A glutamate on one helix of bacterial acyl carrier protein lies at the heart of our target site, among other acidic side chains and exposed nonpolar ones. Our binder is an antibody Fv.

Target sequence: MNRDAIFDVLVGHTREILPELGDRQIRSEDRLADLGANSVDRAEIVMLTLESLSLRLPLVETSGPNNLGELADLLHARLQHA

Starting design: VH: QVQLQESGPGLVKPSETLSLTCTVSGFSINLGLIHWVRQAPGKGLEWLGVILGGGKTFYNTPFTSRLTISVDTSKNQFSLKLSSVTAADTAVYYCARRSHGGLYHWGQGTLVTVSS VL: EIVLTQSPDFQSVTPKEKVTITCRASQSVSNRLHWYQQKPDQSPKLLIKHVSTLLSGIPSRFSGSGSGTDFTLTINSLEAEDAATYYCQQIYNGVATFGQGTKLEIK

Predicted complex (target, then binder):
Amino acid sequence: MNRDAIFDVLVGHTREILPELGDRQIRSEDRLADLGANSVDRAEIVMLTLESLSLRLPLVETSGPNNLGELADLLHARLQHA
Amino acid sequence: QVQLQESGPGLVKPSETLSLTCTVSGFSINLGLIHWVRQAPGKGLEWLGVILGGGKTFYNTPFTSRLTISVDTSKNQFSLKLSSVTAADTAVYYCARRSHGGLYHWGQGTLVTVSS
Amino acid sequence: EIVLTQSPDFQSVTPKEKVTITCRASQSVSNRLHWYQQKPDQSPKLLIKHVSTLLSGIPSRFSGSGSGTDFTLTINSLEAEDAATYYCQQIYNGVATFGQGTKLEIK
């Protein structure tokens, strides 16, 4: 699964957890906090994404990225080494 | 499949500490997002708190001084401790996992009775 | 603290009738409102997420509506197996709250 596909999965779960976003365009530079996610929402979005990717990765190891694009890059890199 | 199972002593004496574990199987243990909910006999559901994968917790306000939720990833277990219990703490205790926006996965629950 | 108040507390209903249960929040919860069904001696079951979206496997006779502070669960043609207690619930700002519950019994 390439990085863009991972980003699309991540965005899909973001919209599911934050229904008020509706059809707002979500870009790589967007931060979950700026989209209205608190720390519980972020944990759930990442958890759902890891589950969709069948990627076994502790949530603490996903805390480095500052935006959705960086998060997709991290997940892509971890899938390559899984 | 995510599966959750509560366990612990069914009887606790007043003023003591209630201690429960939630054993998780499937993909979710390394994700670490577990909620605790209780239900007194004949009463409604009461949310107690949540723990995230890094160990950060959020507690329902009335319980902040008595409640500790923790995780032991080496045992695939989450724990709940409630100190200074009274008869009002008699309830079925559930662990649950948020998915699909809500609490989708639930354990079967375990009854804890506070009695001398 | 957000308080969810359901109405009615209890309703005795005839099969095939339409049932309406309401949930009122003390302040806006946006669309982060969920509905659960709990049958006697069972764990709660998530029925409806985000106000109106049915979970997979939930019969289409269940529906949800509302926004902000006022929400409704509807069962359009009640079946005997729908006898249960129903809860609304919100998860907002890291805190979850349940309504007090509405018990449905079949006449």

All structures and binding effects described here are computed predictions, not laboratory measurements. Binder residues are marked HC (heavy chain) or LC (light chain) and numbered sequentially along each chain; unmarked residues belong to the target. That central glutamate is Glu44, which starts out in a salt bridge with HC Arg98.

## Trial 1: LC Asn31Leu

LC Asn31, in CDR-L1, rests against target Pro19. Compared with the starting design, LC Asn31Leu is predicted to enhance affinity.

Leucine keeps the contact, and its nonpolar side chain probably suits the proline ring better than an amide does. Elsewhere, LC Ser30 meets Glu20, and HC Asn30 gains a hydrogen bond to the Leu57 backbone. We carry this substitution forward.

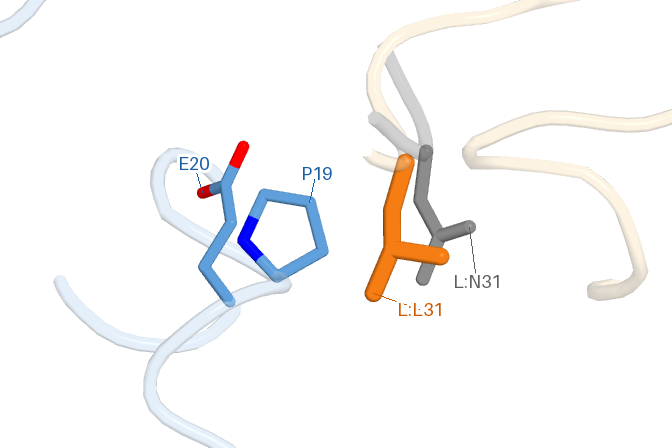
LC Asn31Leu beside Pro19 and Glu20, with the old side chain gray, the new one orange and target residues blue. Each close-up shows one of several predicted models, with close polar atoms joined by dashes; the text goes by what most predictions agree on, which may be fewer bonds.

## Trial 2: HC Leu52Phe

In CDR-H2, HC Leu52 lies against the helical target residues Val40 and Ala43. If we introduce HC Leu52Phe, we see looser predicted binding.

The ring keeps those partners and reaches Met47, but HC Asn30 loses its bond to Leu57. The extra bulk may shift the neighboring loop, so an added contact need not be a net gain. Leucine stays.

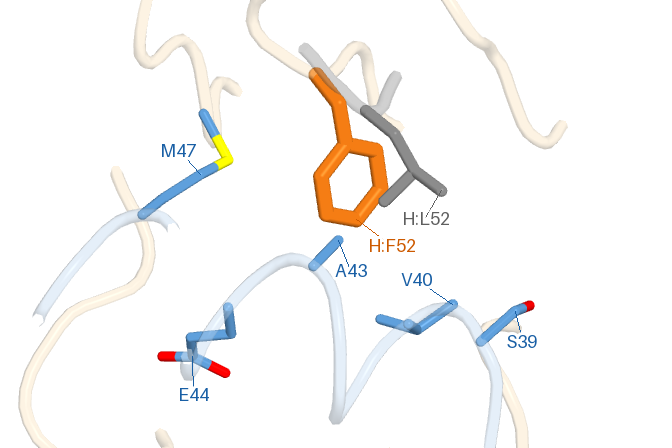
HC Leu52Phe with target Val40, Ala43 and Met47.

## Trial 3: HC Leu52Val

Here we model HC Leu52Val, shortening the side chain that touches Val40 and Ala43, and it appears to leave binding about the same.

Valine reaches only Ala43, while the HC Ile29 backbone gains a hydrogen bond to Arg56. Loss and gain may cancel, and we keep leucine.

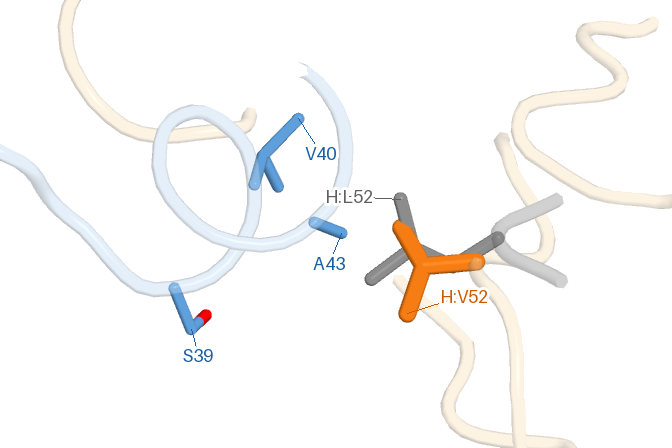
HC Leu52Val with target Ser39, Val40 and Ala43.

## Trial 4: Substitutions in both chains

This trial combines HC Gly54Ala, HC Arg97Ile, LC Ser30Tyr and LC Lys49Asn. Beforehand, HC Gly54 grazes Leu59, LC Ser30 hydrogen-bonds to Glu20, and HC Arg97 and LC Lys49 form salt bridges with Glu51 and Glu16, respectively. In this variant, computed binding is weaker than in the best design so far.

The alanine touches Val60, the tyrosine leans on Glu20 without serine's hydrogen bond, and the LC Leu31 backbone gains a bond to Glu20. The salt bridges disappear. Removing positive charges from beside an acidic surface is a plausible cause, though no substitution is isolated. We keep none.

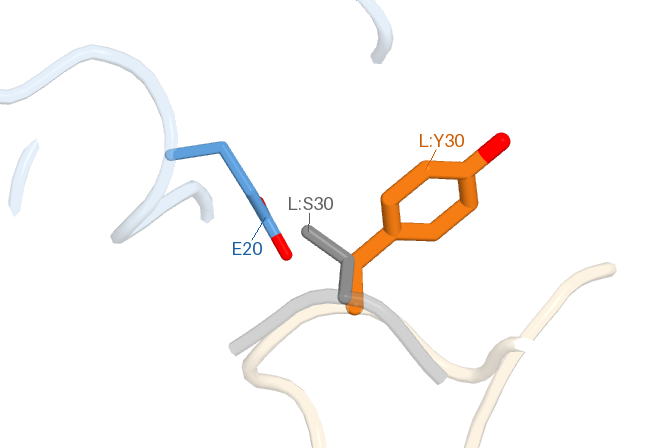
LC Ser30Tyr beside target Glu20.

## Trial 5: LC Lys49Arg

The framework residue LC Lys49 pairs with target Glu16. The predicted affinity conferred by LC Lys49Arg roughly equals that of the best design so far.

Arginine preserves the salt bridge and adds packing against Glu16, suggesting that either positive side chain serves here. Lysine remains.

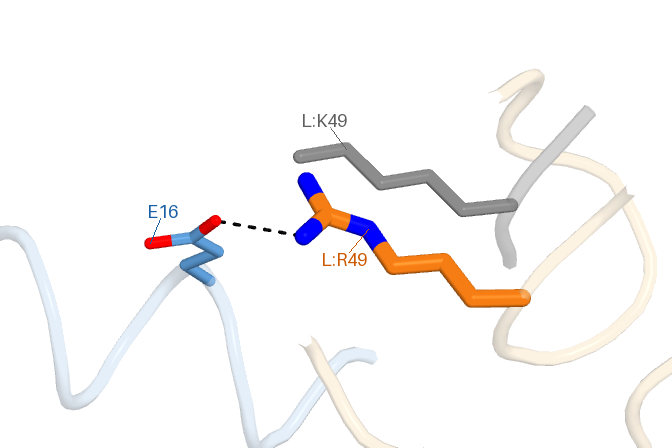
LC Lys49Arg beside target Glu16.

## Trial 6: HC Gly101His

HC Gly101, in CDR-H3, only brushes Ile17 and Glu44. If the binder undergoes HC Gly101His, its complex is expected to form less readily.

Histidine finds no lasting partner, and the bond from HC Asn30 to Leu57 is lost. There may be too little room for a ring without the binder shifting. We retain glycine.

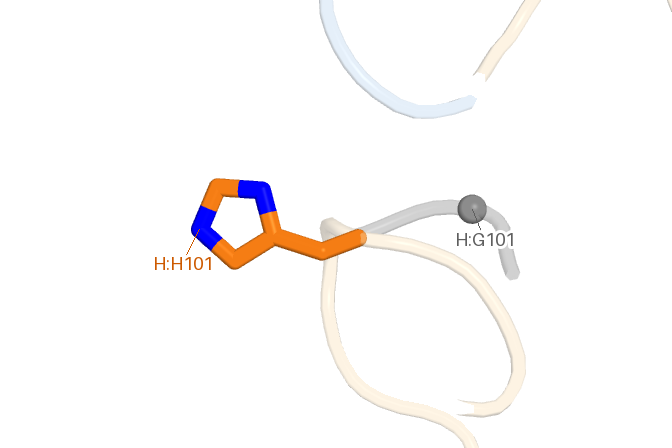
HC Gly101His, with the old binder overlaid on the new pose and no target residue within drawing range.

## Trial 7: HC Gly101Phe

HC Gly101Phe places a nonpolar ring at the same spot near Ile17 and Glu44. Compared with the best design so far, it is predicted to reduce affinity.

Phenylalanine also makes no stable contact, and HC Asn30 again releases Leu57. Similar results from chemically different rings point to size as the likely problem. Glycine stays.

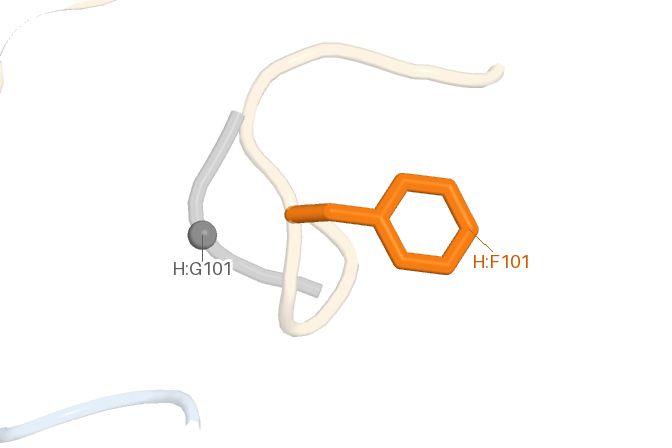
HC Gly101Phe, with the old binder overlaid on the new pose and no target residue within drawing range.

## Trial 8: HC Ser99Lys

HC Ser99, also in CDR-H3, hydrogen-bonds to Glu44 through its backbone. If we introduce HC Ser99Lys, modeled binding holds about steady.

Lysine keeps that bond and touches Leu48, but forms no salt bridge. Even on an acidic target, a positive charge probably needs a well-placed partner to help. We keep serine.

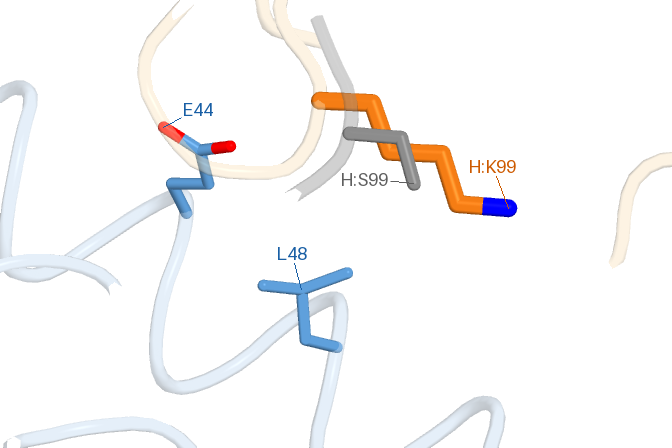
HC Ser99Lys with target Glu44 and Leu48.

## Trial 9: HC Gly101Ala

Next we model HC Gly101Ala, adding a methyl group to the residue that skims Ile17 and Glu44. It appears to leave binding essentially unaffected.

Alanine makes only faint contact with Glu16. Together with the rings, this suggests a position that tolerates a small side chain but not a bulky one. Glycine remains.

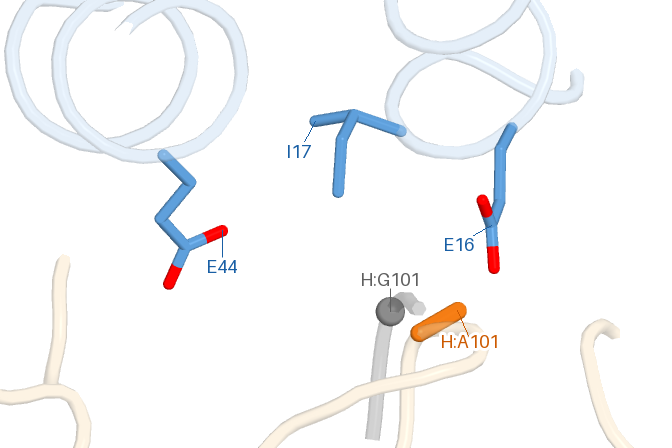
HC Gly101Ala with target Glu16, Ile17 and Glu44.

## Trial 10: HC Gly32Ala

HC Gly32, in CDR-H1, is just within reach of Met47. In the HC Gly32Ala variant, predicted binding is stronger than in the best design so far.

Alanine still hardly meets Met47, so its own contacts do not explain the gain. Around it, HC Leu31 now reaches Leu50 and HC His100 reaches Leu48, while HC Asn30 and LC His50 lose their bonds to the backbones of Leu57 and Glu16. Being less flexible than glycine, alanine may settle the loop into a shape that packs better. We carry it forward.

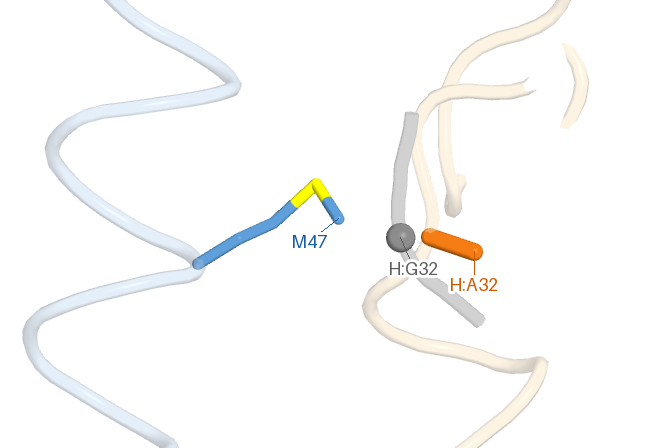
HC Gly32Ala beside target Met47.

## Trial 11: CDR-H2, CDR-L1 and CDR-L3

We combine HC Gly54Asp, HC Phe58Ile, LC Ser30Gly and LC Gly94Asp. Beforehand, HC Gly54 grazes Leu59, HC Phe58 rests on Val40, LC Ser30 bonds to Glu20, and LC Gly94 brushes Asn38 and Val40. The computed affinity of the combination exceeds that of the best design so far.

LC Asp94 now sits against Ser39, hydrogen-bonding to its side chain and backbone, and HC Asp54 packs against Leu59. HC Ile58 and LC Gly30 make only marginal contact. New backbone bonds link LC Leu31 to Glu20, and LC Ile91 and LC Tyr92 to Asn38.

Ser39 lies at the start of a helix, where exposed backbone amides often welcome a carboxylate. That may contribute, but this trial alone cannot assign credit. We keep all four substitutions.

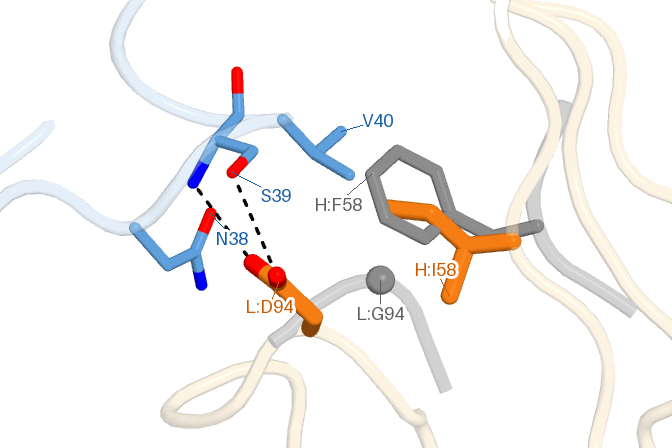
LC Gly94Asp and HC Phe58Ile with target Asn38, Ser39 and Val40.

## Trial 12: HC Leu31Tyr

HC Leu31, in CDR-H1, covers Met47 and Leu50. If the binder undergoes HC Leu31Tyr, the complex is expected to form about as readily.

Tyrosine keeps Leu50, trades Met47 for Glu51 and hydrogen-bonds to the Leu55 backbone. The new contacts may simply repay the lost nonpolar packing. Leucine stays.

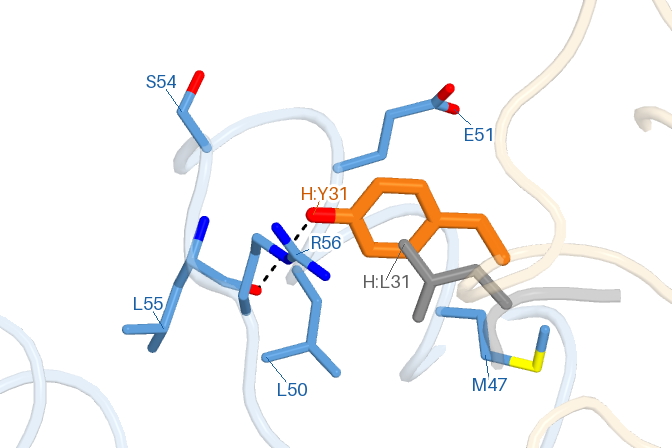
HC Leu31Tyr with target Met47, Leu50, Glu51 and Leu55.

## Trial 13: CDR-H2, CDR-H3 and CDR-L1

This trial combines HC Ile58Tyr, HC Arg98Gly, HC Gly101Glu and LC Arg32Lys. At this stage, HC Ile58 skims Ser39 and Val40, and the HC Gly101 backbone bonds to Glu44. HC Arg98 forms salt bridges with Asp41 and Glu44, while LC Arg32 pairs with Glu20 and Asp41 and bonds to the Gly36 backbone. Compared with the best design so far, the set is predicted to reduce affinity greatly.

The binder can no longer be placed reliably on the target, so we have no new contacts to read. Removing a central arginine while adding a glutamate near Glu44 could turn attraction into repulsion, though the individual effects remain unknown. We discard the set.

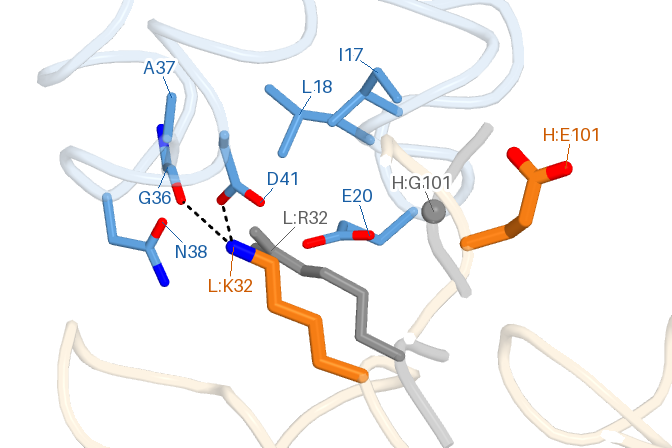
LC Arg32Lys and HC Gly101Glu with target residues including Ile17, Glu20, Gly36 and Asp41.

## Trial 14: LC Asn93Thr

In CDR-L3, LC Asn93 hydrogen-bonds to Asn38 through its backbone. If we introduce LC Asn93Thr, we see tighter predicted binding.

Threonine makes the same bond, so the contacts offer no explanation. Its branched side chain might steady the loop. We carry it forward.

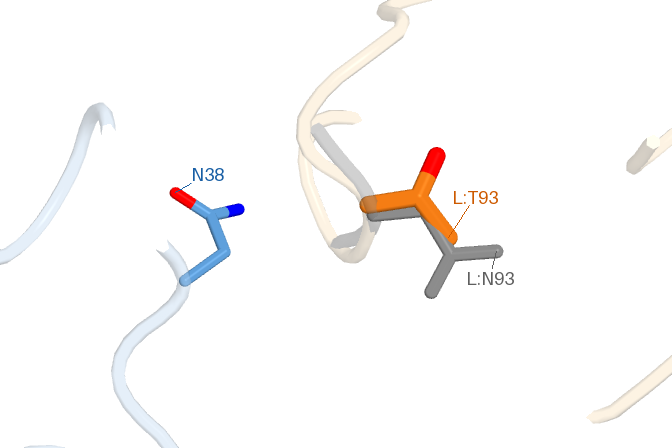
LC Asn93Thr beside target Asn38.

## Trial 15: LC Asp94Gly

Here we model LC Asp94Gly, returning the residue that bonds to Ser39 to its original identity, and it appears to impair binding.

Glycine loses the hold on Ser39 and merely brushes Asn38 and Val40. This reversal isolates one member of the Trial 11 set and supports a contribution from the aspartate, probably through its hydrogen bonds. Aspartate stays.

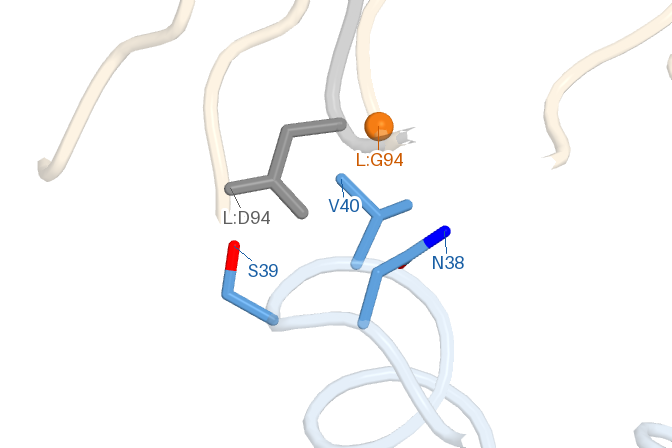
LC Asp94Gly with target Asn38, Ser39 and Val40.

## Trial 16: LC Ile91Asp

LC Ile91, in CDR-L3, also uses its backbone to bond to Asn38. In the LC Ile91Asp variant, computed binding is about as strong as in the best design so far.

The bond persists, and LC Arg32 gains contact with Leu18. The backbone seems able to do its work with either side chain. We keep isoleucine.

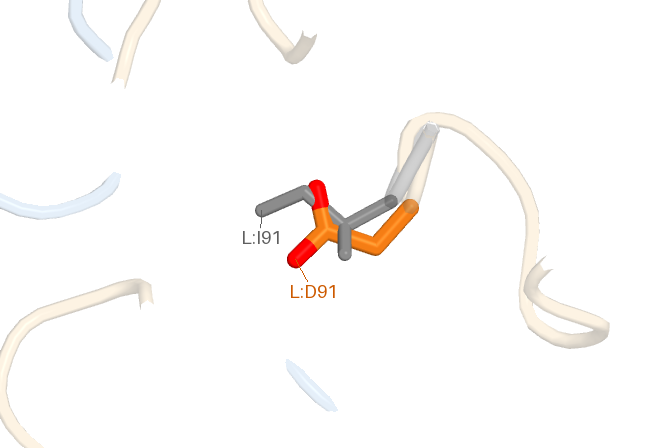
LC Ile91Asp, with no target residue near enough to be drawn.

## Trial 17: HC Leu52Asp

HC Leu52 still rests on Val40 and Ala43. The predicted affinity conferred by HC Leu52Asp roughly matches that of the best design so far.

Aspartate leaves those residues for Leu59. HC Leu33 picks up Val40, and HC Asp54 touches Pro58 and bonds to the Leu59 backbone, while LC Asp94 loses its packing against Ser39. Neighbors appear to compensate for the missing leucine, but without a clear gain we do not adopt the substitution.

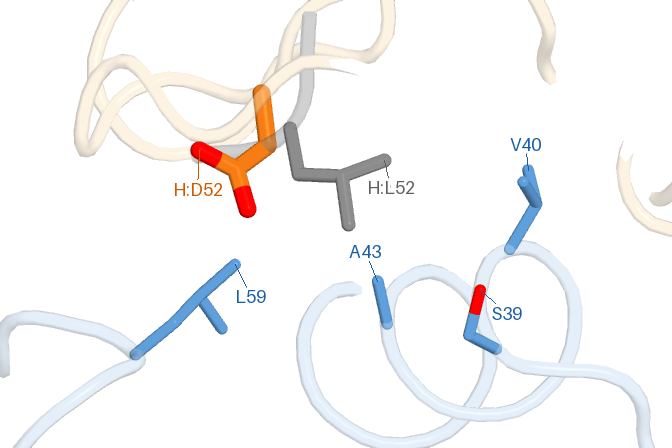
HC Leu52Asp with target Val40, Ala43 and Leu59.

## What the predictions favor

The best design overall comes from Trial 14 and is predicted to bind far better than the start, with a confidently modeled interface. It carries HC Gly32Ala, HC Gly54Asp, HC Phe58Ile, LC Ser30Gly, LC Asn31Leu, LC Asn93Thr and LC Gly94Asp.

Final design: VH: QVQLQESGPGLVKPSETLSLTCTVSGFSINLALIHWVRQAPGKGLEWLGVILGDGKTIYNTPFTSRLTISVDTSKNQFSLKLSSVTAADTAVYYCARRSHGGLYHWGQGTLVTVSS VL: EIVLTQSPDFQSVTPKEKVTITCRASQSVGLRLHWYQQKPDQSPKLLIKHVSTLLSGIPSRFSGSGSGTDFTLTINSLEAEDAATYYCQQIYTDVATFGQGTKLEIK

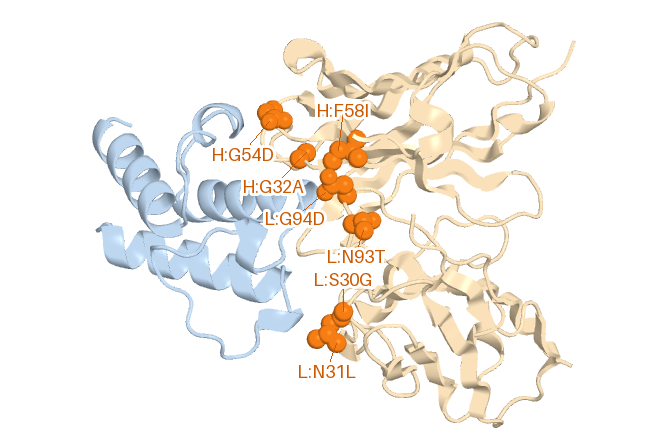
The final complex, with the target pale blue, the binder pale orange and side chains that differ from the start as orange spheres.

The predictions favor positive charges placed directly against the target's acids: HC Arg98 at Asp41 and Glu44, LC Arg32 at Glu20 and Asp41, and lysine or arginine at LC 49 for Glu16. Nonpolar side chains surround them, with LC Leu31 on Pro19, HC Leu31 and HC Leu33 on Met47, and HC Leu52 on Val40 and Ala43. Tyrosine is tolerated at HC 31, as are valine and aspartate at HC 52.

They also favor aspartate at LC 94 to engage Ser39, and loop backbones that hydrogen-bond to Asn38 from CDR-L3 and to Glu44 from CDR-H3. Alanine at HC 32 and threonine at LC 93 are preferred, perhaps for the loop shapes they support. The predictions argue against rings at HC 101, where glycine or alanine fits, against phenylalanine at HC 52, and against combinations that strip away the salt bridges to this acidic surface.